Designing a minibinder against a Cro/C1-type HTH domain

The target is a Cro/C1-type helix-turn-helix DNA-binding domain-containing protein from Zunongwangia, or possibly one domain of it. Its site is mostly helical, with a few loop residues, and offers a hydrophobic surface edged by charged and polar groups. Every structure and binding effect described here is computed, not measured.

The target sequence: MEEKAIDHIKLRTSLALNKLLLQSKLYKDLDFDDTIKFAKSYSKISTNADLRKATVSDNFNAKSNVRFSTLISIVEGMGFTLVEFAEVYNSIKKTEIDQFAKGLQKKNK

The starting binder, a 69-residue minibinder: SASLFEAAKAILSDENLSIDEQVEEADDLLEEALEEGASEDEIFSFMLYFFDEIEKAREKRKKKKKKKQ

Predicted complex (target, then binder):
Amino acid sequence: MEEKAIDHIKLRTSLALNKLLLQSKLYKDLDFDDTIKFAKSYSKISTNADLRKATVSDNFNAKSNVRFSTLISIVEGMGFTLVEFAEVYNSIKKTEIDQFAKGLQKKNK
Amino acid sequence: SASLFEAAKAILSDENLSIDEQVEEADDLLEEALEEGASEDEIFSFMLYFFDEIEKAREKRKKKKKKKQ
Repeated sequence: MEEKAIDHIKLRTSLALNKLLLQSKLYKDLDFDDTIKFAKSYSKISTNADLRKATVSDNFNAKSNVRFSTLISIVEGMGFTLVEFAEVYNSIKKTEIDQFAKGLQKKNK
Repeated sequence: SASLFEAAKAILSDENLSIDEQVEEADDLLEEALEEGASEDEIFSFMLYFFDEIEKAREKRKKKKKKKQ
């Protein structure tokens, strides 16, 4: 088993979540459609997903092994579909993963 | 590999499993694939396939529940 492959999967997953969170923050505060509520913080996501805030944070910071059950809860807790997540996940390039990892290293002393 | 997708298809076609149970089975499959050294490309393809099929399954069950008389 290659530890590098596992690290890249965690990083790509985390980056995809962060791209979705950025998208949710770009939607106007006038969420004119009452049936669509985008979560814009880990606290709100954790409430919507029925997860501990630390679990949410760990997934956004590539600290947790990928689990589909947790990932589905977070993505839908933000207000996105799994297809929308998959599209973002598919769009990520290796150079973006490398840059994202450098940023996390600065945060994770 | 073909075996990872065949296992995923078996999980998704099992009418005795709830959606949540199918997700739990897929989590176990993902863990096994990573331990066996599956490539990033295999995991990537598996994730895309599984999420698409779960969305279809949810929509199908939603339609059955809402209507049909």

The binder's second helix lies against the target's V66, R67, F68 and S69. Its third helix runs from the target's H8 and I9, past Y89 and F68, to L82 and E76. Each mutant is made from, and compared with, the best design so far, which we call the parent sequence. Changes are always in the binder.

If D27G, E40R and F46I are engineered into this binder, the target is predicted to find it a far looser partner. No reliable complex emerges, so we reason from the old contacts. The binder's D27 forms a salt bridge with the target's R67 and hydrogen bonds to F68 and S69, which glycine has no side chain to make. E40R puts a positive charge beside the target's R12, and F46I removes a ring from the target's F68. Any of these could contribute.

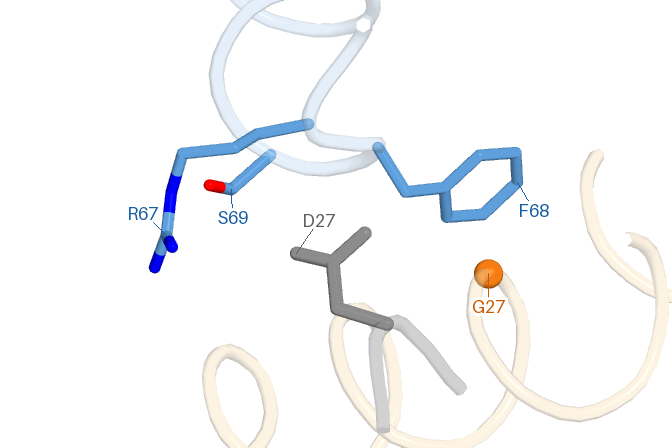
D27G beside the target's R67, F68 and S69, with the old side chain gray, the new one orange and target residues blue. Here and below, any dashes link polar atoms that lie close in one sampled model; the text counts only contacts that most of the models share.

If E35K, F46R and F51I go ahead, the parent sequence is expected to remain by far the better binder. Again the placement is uncertain. The binder's E35 has no lasting contact, but its F46 rests on the target's F68, and its F51 sits among the target's F68, L71, I72, L82 and F85. A charge and a β-branched side chain may fit this oily surface poorly.

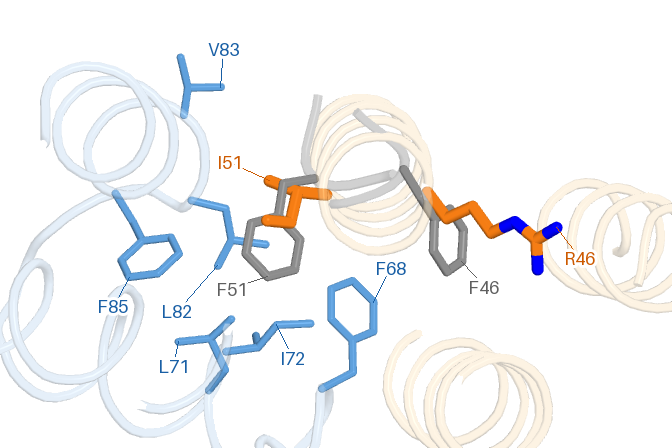
F51I and F46R with the target's F68, L71, I72, L82 and F85.

With L30I, E35A and F51L, the modelled interface is likely worse than that of the parent sequence. The binder's I30 keeps the target's F68 but loses V66, while L51 keeps F68 and F85 but loses L71, I72 and L82. Position 35 stays out of contact. Packing thins in separate places, and this mutant alone cannot tell us which matters.

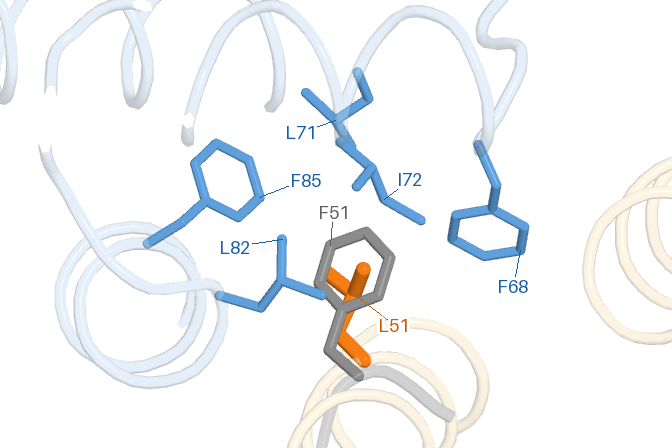
F51L with the target's F68, L71, I72, L82 and F85.

Set F44A, F51Y and R58E against the parent sequence, and the predicted binding advantage goes heavily to the parent. The mutant has no trustworthy bound structure. Alanine gives up the ring that lies on the target's Y89 and N90, and tyrosine brings a hydroxyl to a hydrophobic pocket. R58E turns a salt bridge with the target's E76 into a likely repulsion.

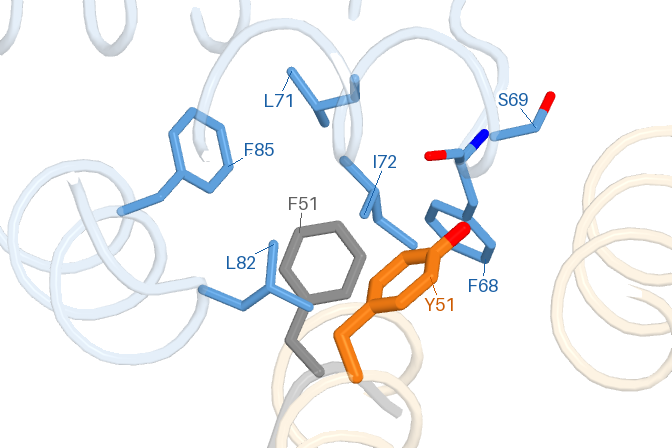
F51Y, laid onto the parent's pose, with the target's F68, L71, I72, L82 and F85.

In this model, F51L alone appears to leave the binder better at binding the target. Leucine packs against the target's F68, L82 and F85, giving up L71 and I72. Elsewhere the binder's E40 reaches the target's I9 and its L48 reaches Y89, while its I54 leaves L82. Perhaps the smaller, flexible side chain lets the helix settle more comfortably. The earlier loss with F51L now points toward L30I or E35A. F51L is carried forward into the parent sequence.

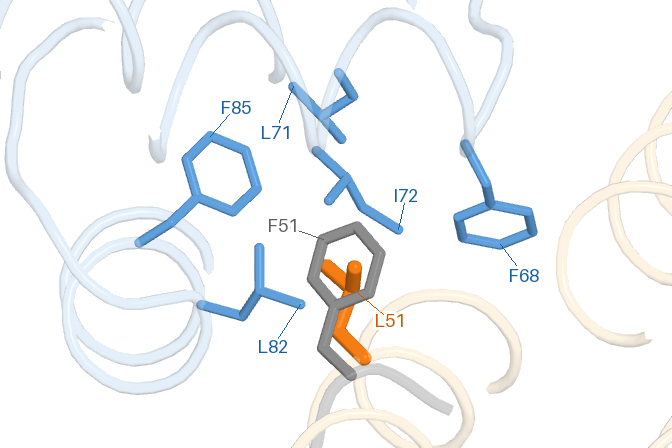
F51L by itself, with the target's F68, L71, I72, L82 and F85.

Build in F44Y, F46M and R58M, and the target is predicted to hold the binder far more loosely. The model finds no dependable arrangement. In the parent, the binder's F44 lies against the target's R12, Y89 and N90, where an added hydroxyl may not fit. The methionines remove a ring from the target's F68 and the charge that pairs with E76.

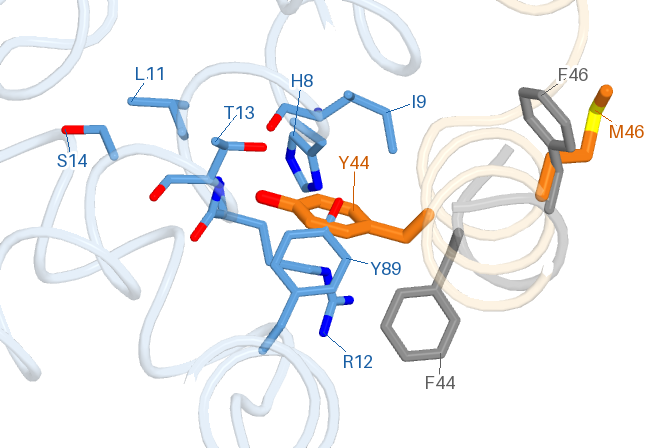
F44Y and F46M, laid onto the parent's pose, with the target's H8, I9, R12, T13 and Y89.

If E40S, F46L and M47R go ahead, the parent sequence should remain the better binder by prediction. The binder's R47 hydrogen bonds to the target's T13 and the V66 backbone, but both it and L46 lose contact with F68. S40 touches the target's A5 and I9, without glutamate's hydrogen bond to H8 or salt bridge with R12. New polar contacts, including a salt bridge from the binder's D28 to the target's R67, apparently do not repay these losses.

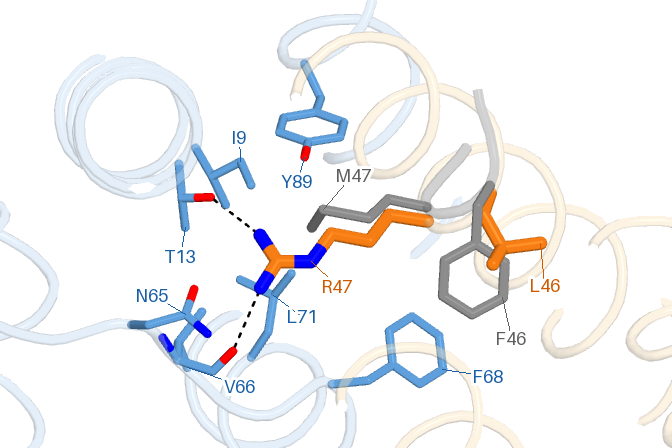
M47R and F46L with the target's T13, V66, F68 and Y89.

For F44N, E55Q and R58K together, the computed interface is likely better than that of the parent sequence. The binder's N44 trades broad ring packing for a hydrogen bond and contact with the target's Y89. E55 has sat near the target's E76, like charge against like. Q55 removes that repulsion, packs on the target's T81, L82 and V83, and hydrogen bonds to the L82 backbone. K58 keeps the salt bridge with E76 and also packs against it. The binder's L51 and I54 regain the target's I72 and L82, respectively. Charge relief is a plausible explanation, but no change is isolated. All three are carried forward.

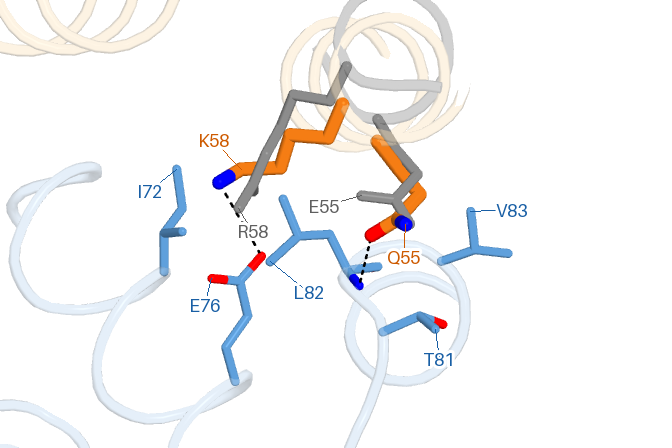
E55Q and R58K with the target's E76, T81, L82 and V83.

Compare D27G, M47L and D52N with the parent sequence, and predicted binding favors the parent. The binder's L47 keeps the target's F68 and Y89, and position 52 only grazes V83 either way. G27, however, loses the whole polar network with the target's R67, F68 and S69. The binder's E31 picks up a hydrogen bond to the F68 backbone, but its V23, A26 and L30 all lose packing. This suggests that aspartate holds the second helix in place.

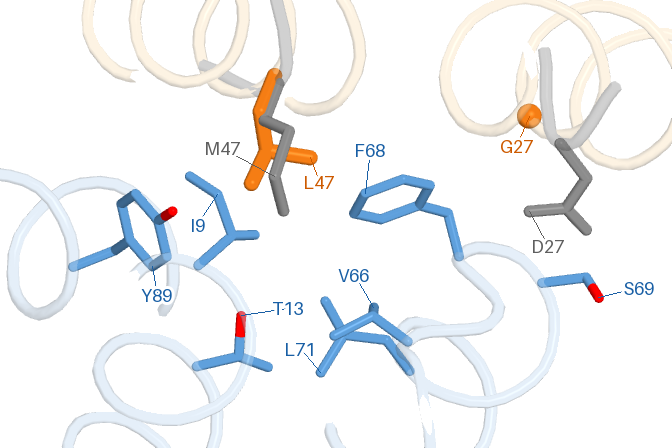
M47L and D27G with the target's V66, F68, S69 and Y89.

In this model, E35A appears to leave binding about where it was. Neither side chain makes a lasting contact with the target, and the parent sequence stays. By inference, L30I becomes the likelier cause of the loss in the mutant that combined both with F51L.

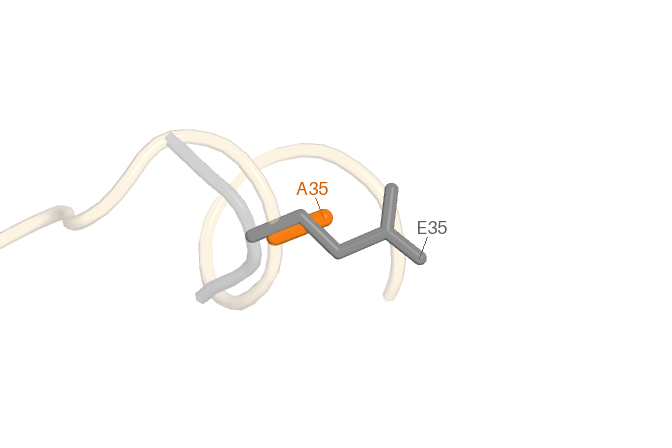
E35A, with no target residue near enough to be drawn.

If M47I, L48A and I54F are engineered in, the target is expected to find the binder an essentially unchanged partner. The binder's I47 keeps the target's F68 and Y89. A48 only brushes A86 and N90, where leucine packs, while F54 adds the target's I72 to its contact with L82. The changes may offset one another or each matter little, and none is kept.

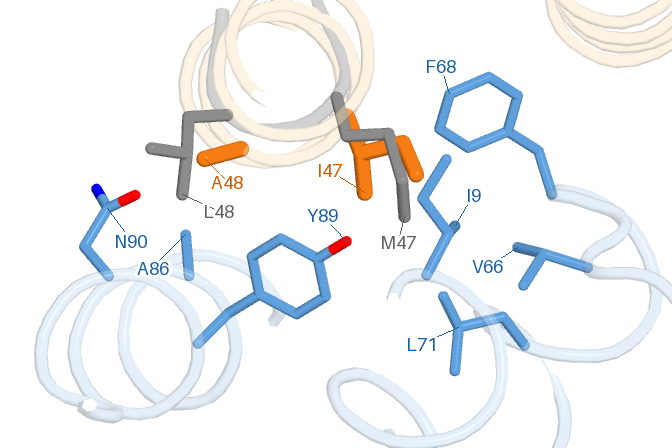
M47I and L48A with the target's F68, A86, Y89 and N90.

Should F46D, L48K and Q55Y go ahead, the parent sequence is predicted to be much the better binder. The complex cannot be placed with confidence. Charges replace hydrophobic side chains facing the target's F68 and A86, and tyrosine displaces the amide that bonds to the L82 backbone. Burying aspartate against an aromatic ring could be especially costly.

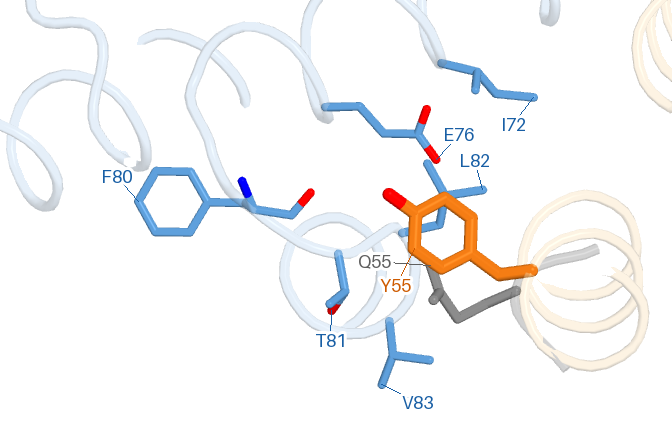
Q55Y, laid onto the parent's pose, with the target's E76, T81, L82 and V83.

With F5Y, E40D and Q55L, the interface is modelled as likely worse than the parent's. The binder's position 5 stays away from the target, and D40 preserves the hydrogen bond and packing with the target's H8. L55 keeps only V83, losing T81 and L82, and the binder's I54 also leaves L82. The weakened hold around the target's L82 is the most visible suspect.

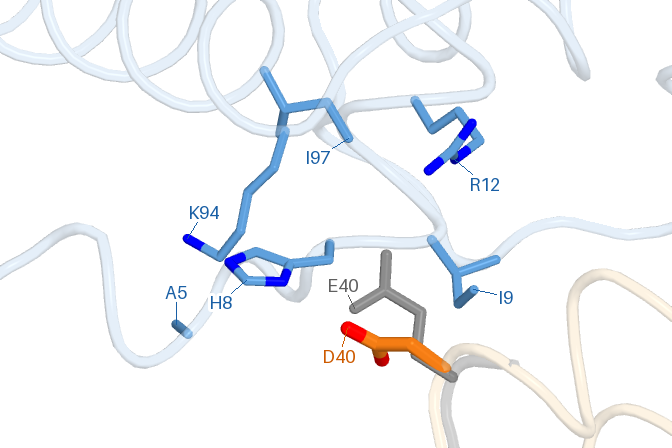
E40D with the target's A5, H8, I9 and R12.

M47I alone against the parent sequence is roughly a tie in predicted binding. Isoleucine covers the target's F68 and Y89 as methionine does, so either hydrophobic shape seems to serve. The parent keeps M47.

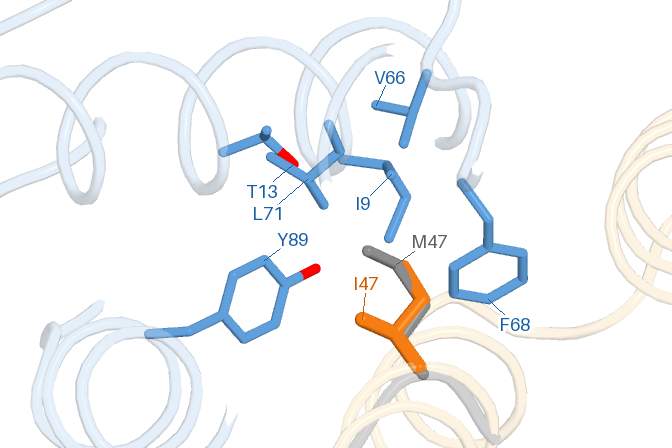
M47I with the target's V66, F68, L71 and Y89.

In this model, L34I appears to make the binder neither better nor worse at binding. Both isomers pack on the target's I6, which suggests that branching matters little at this edge. The change is not kept.

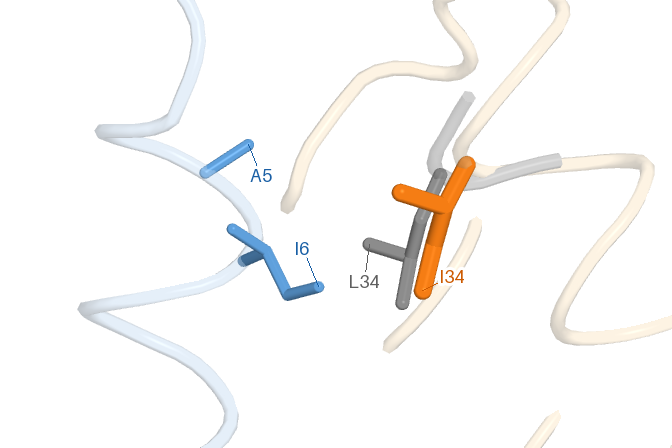
L34I with the target's A5 and I6.

If L48A is introduced alone, the target is predicted to hold the binder about as tightly as before. Alanine has only slight contact with the target's A86 and N90, while the binder's N44 gains the target's R12 and its M47 gains V66. Leucine's packing seems dispensable, though removing it brings no benefit, and L48 stays.

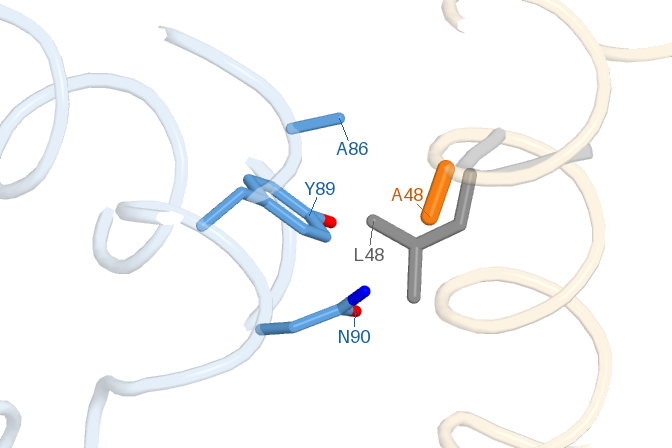
L48A with the target's A86, Y89 and N90.

If I43K goes ahead, the parent sequence is expected to be the better binder. Lysine still packs on the target's I9 and adds a salt bridge with D7. However, the binder's E40 loses the target's H8 and ends up near the like-charged D7, and its L34 loses I6. A new salt bridge can apparently cost more in its surroundings than it earns.

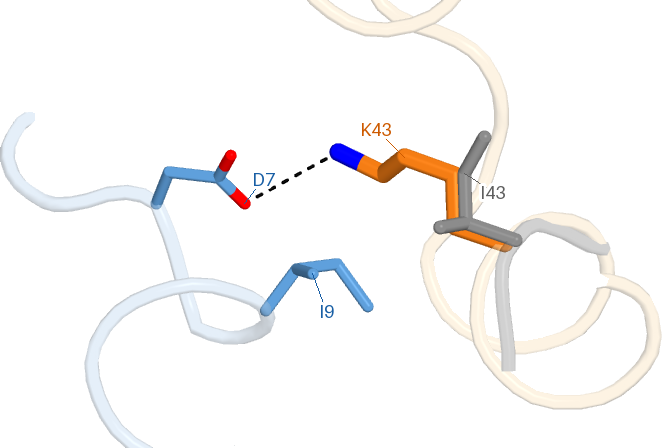
I43K with the target's D7 and I9.

For E31N, L48V and Q55Y, the computed interface is likely about equal to that of the parent sequence. The binder's position 31 has no lasting contact, and V48 keeps the target's N90 but not A86. Y55 loses the backbone hydrogen bond yet still covers the target's T81, L82 and V83. That coverage, which leucine lacks, may matter more than the bond. Q55Y is tolerated here, so its earlier poor showing probably owes more to F46D or L48K. The parent stays.

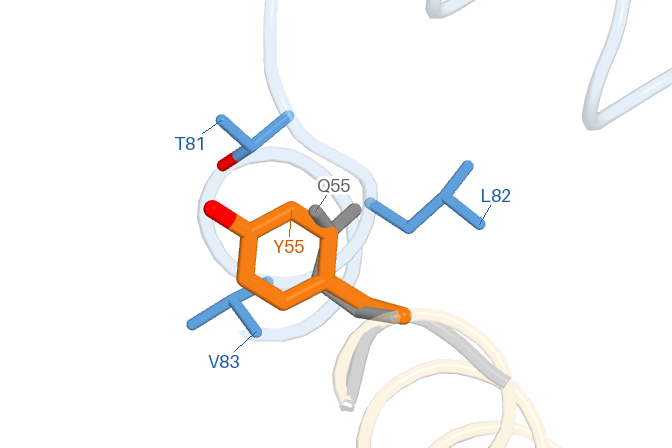
Q55Y with the target's T81, L82 and V83.

Set L30N, E40S and F50Y against the parent sequence, and the parent has a large predicted advantage in binding. The binder's N30 loses the target's V66, S40 loses the hydrogen bond to H8, and Y50 no longer rests on F68. Polar groups at positions 30 and 50 plausibly spoil the hydrophobic enclosure of the target's F68, although the three changes are not separated.

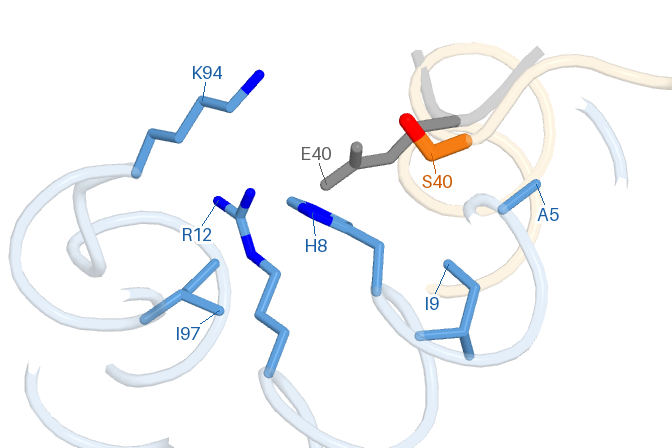
E40S with the target's A5, H8, I9 and R12.

The best design overall carries F44N, F51L, E55Q and R58K. It is predicted to bind far better than the starting binder, with a confidently modelled interface.

Its sequence: SASLFEAAKAILSDENLSIDEQVEEADDLLEEALEEGASEDEINSFMLYFLDEIQKAKEKRKKKKKKKQ

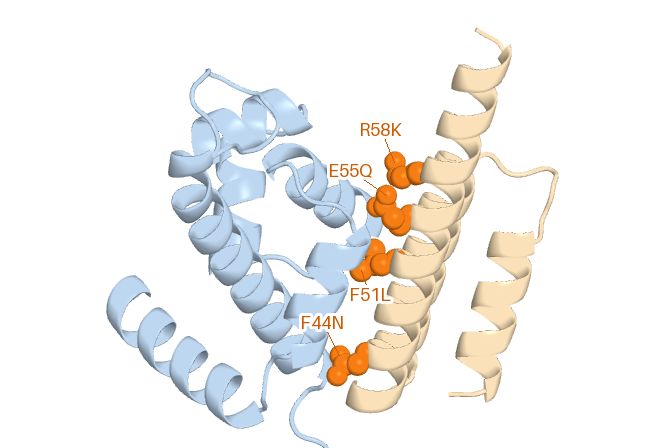
The final complex, with the target pale blue, the binder pale orange and the side chains that differ from the start as orange spheres.

The predictions favor a binder that surrounds the target's F68 with hydrophobic side chains, from V23, A26, L30, F46, M47, F50 and L51. Leucine is preferred to phenylalanine at 51, and methionine or isoleucine serves at 47. Around this core they favor the binder's D27 for the target's R67 and S69, E40 for H8, and a hydrophobic residue at 43 for I9. They also favor, as a set, asparagine at 44 for the target's Y89, a neutral glutamine at 55 covering T81 to V83, and lysine at 58 for E76. The binder's positions 34, 35 and 48 tolerate the single changes tried.

The predictions disfavor lysine at 43. With less certainty, since the evidence comes from combined changes, they also disfavor removing D27, replacing L30, E40 or F46, placing polar or charged side chains against the face of the target's F68, and bringing negative charge near its E76.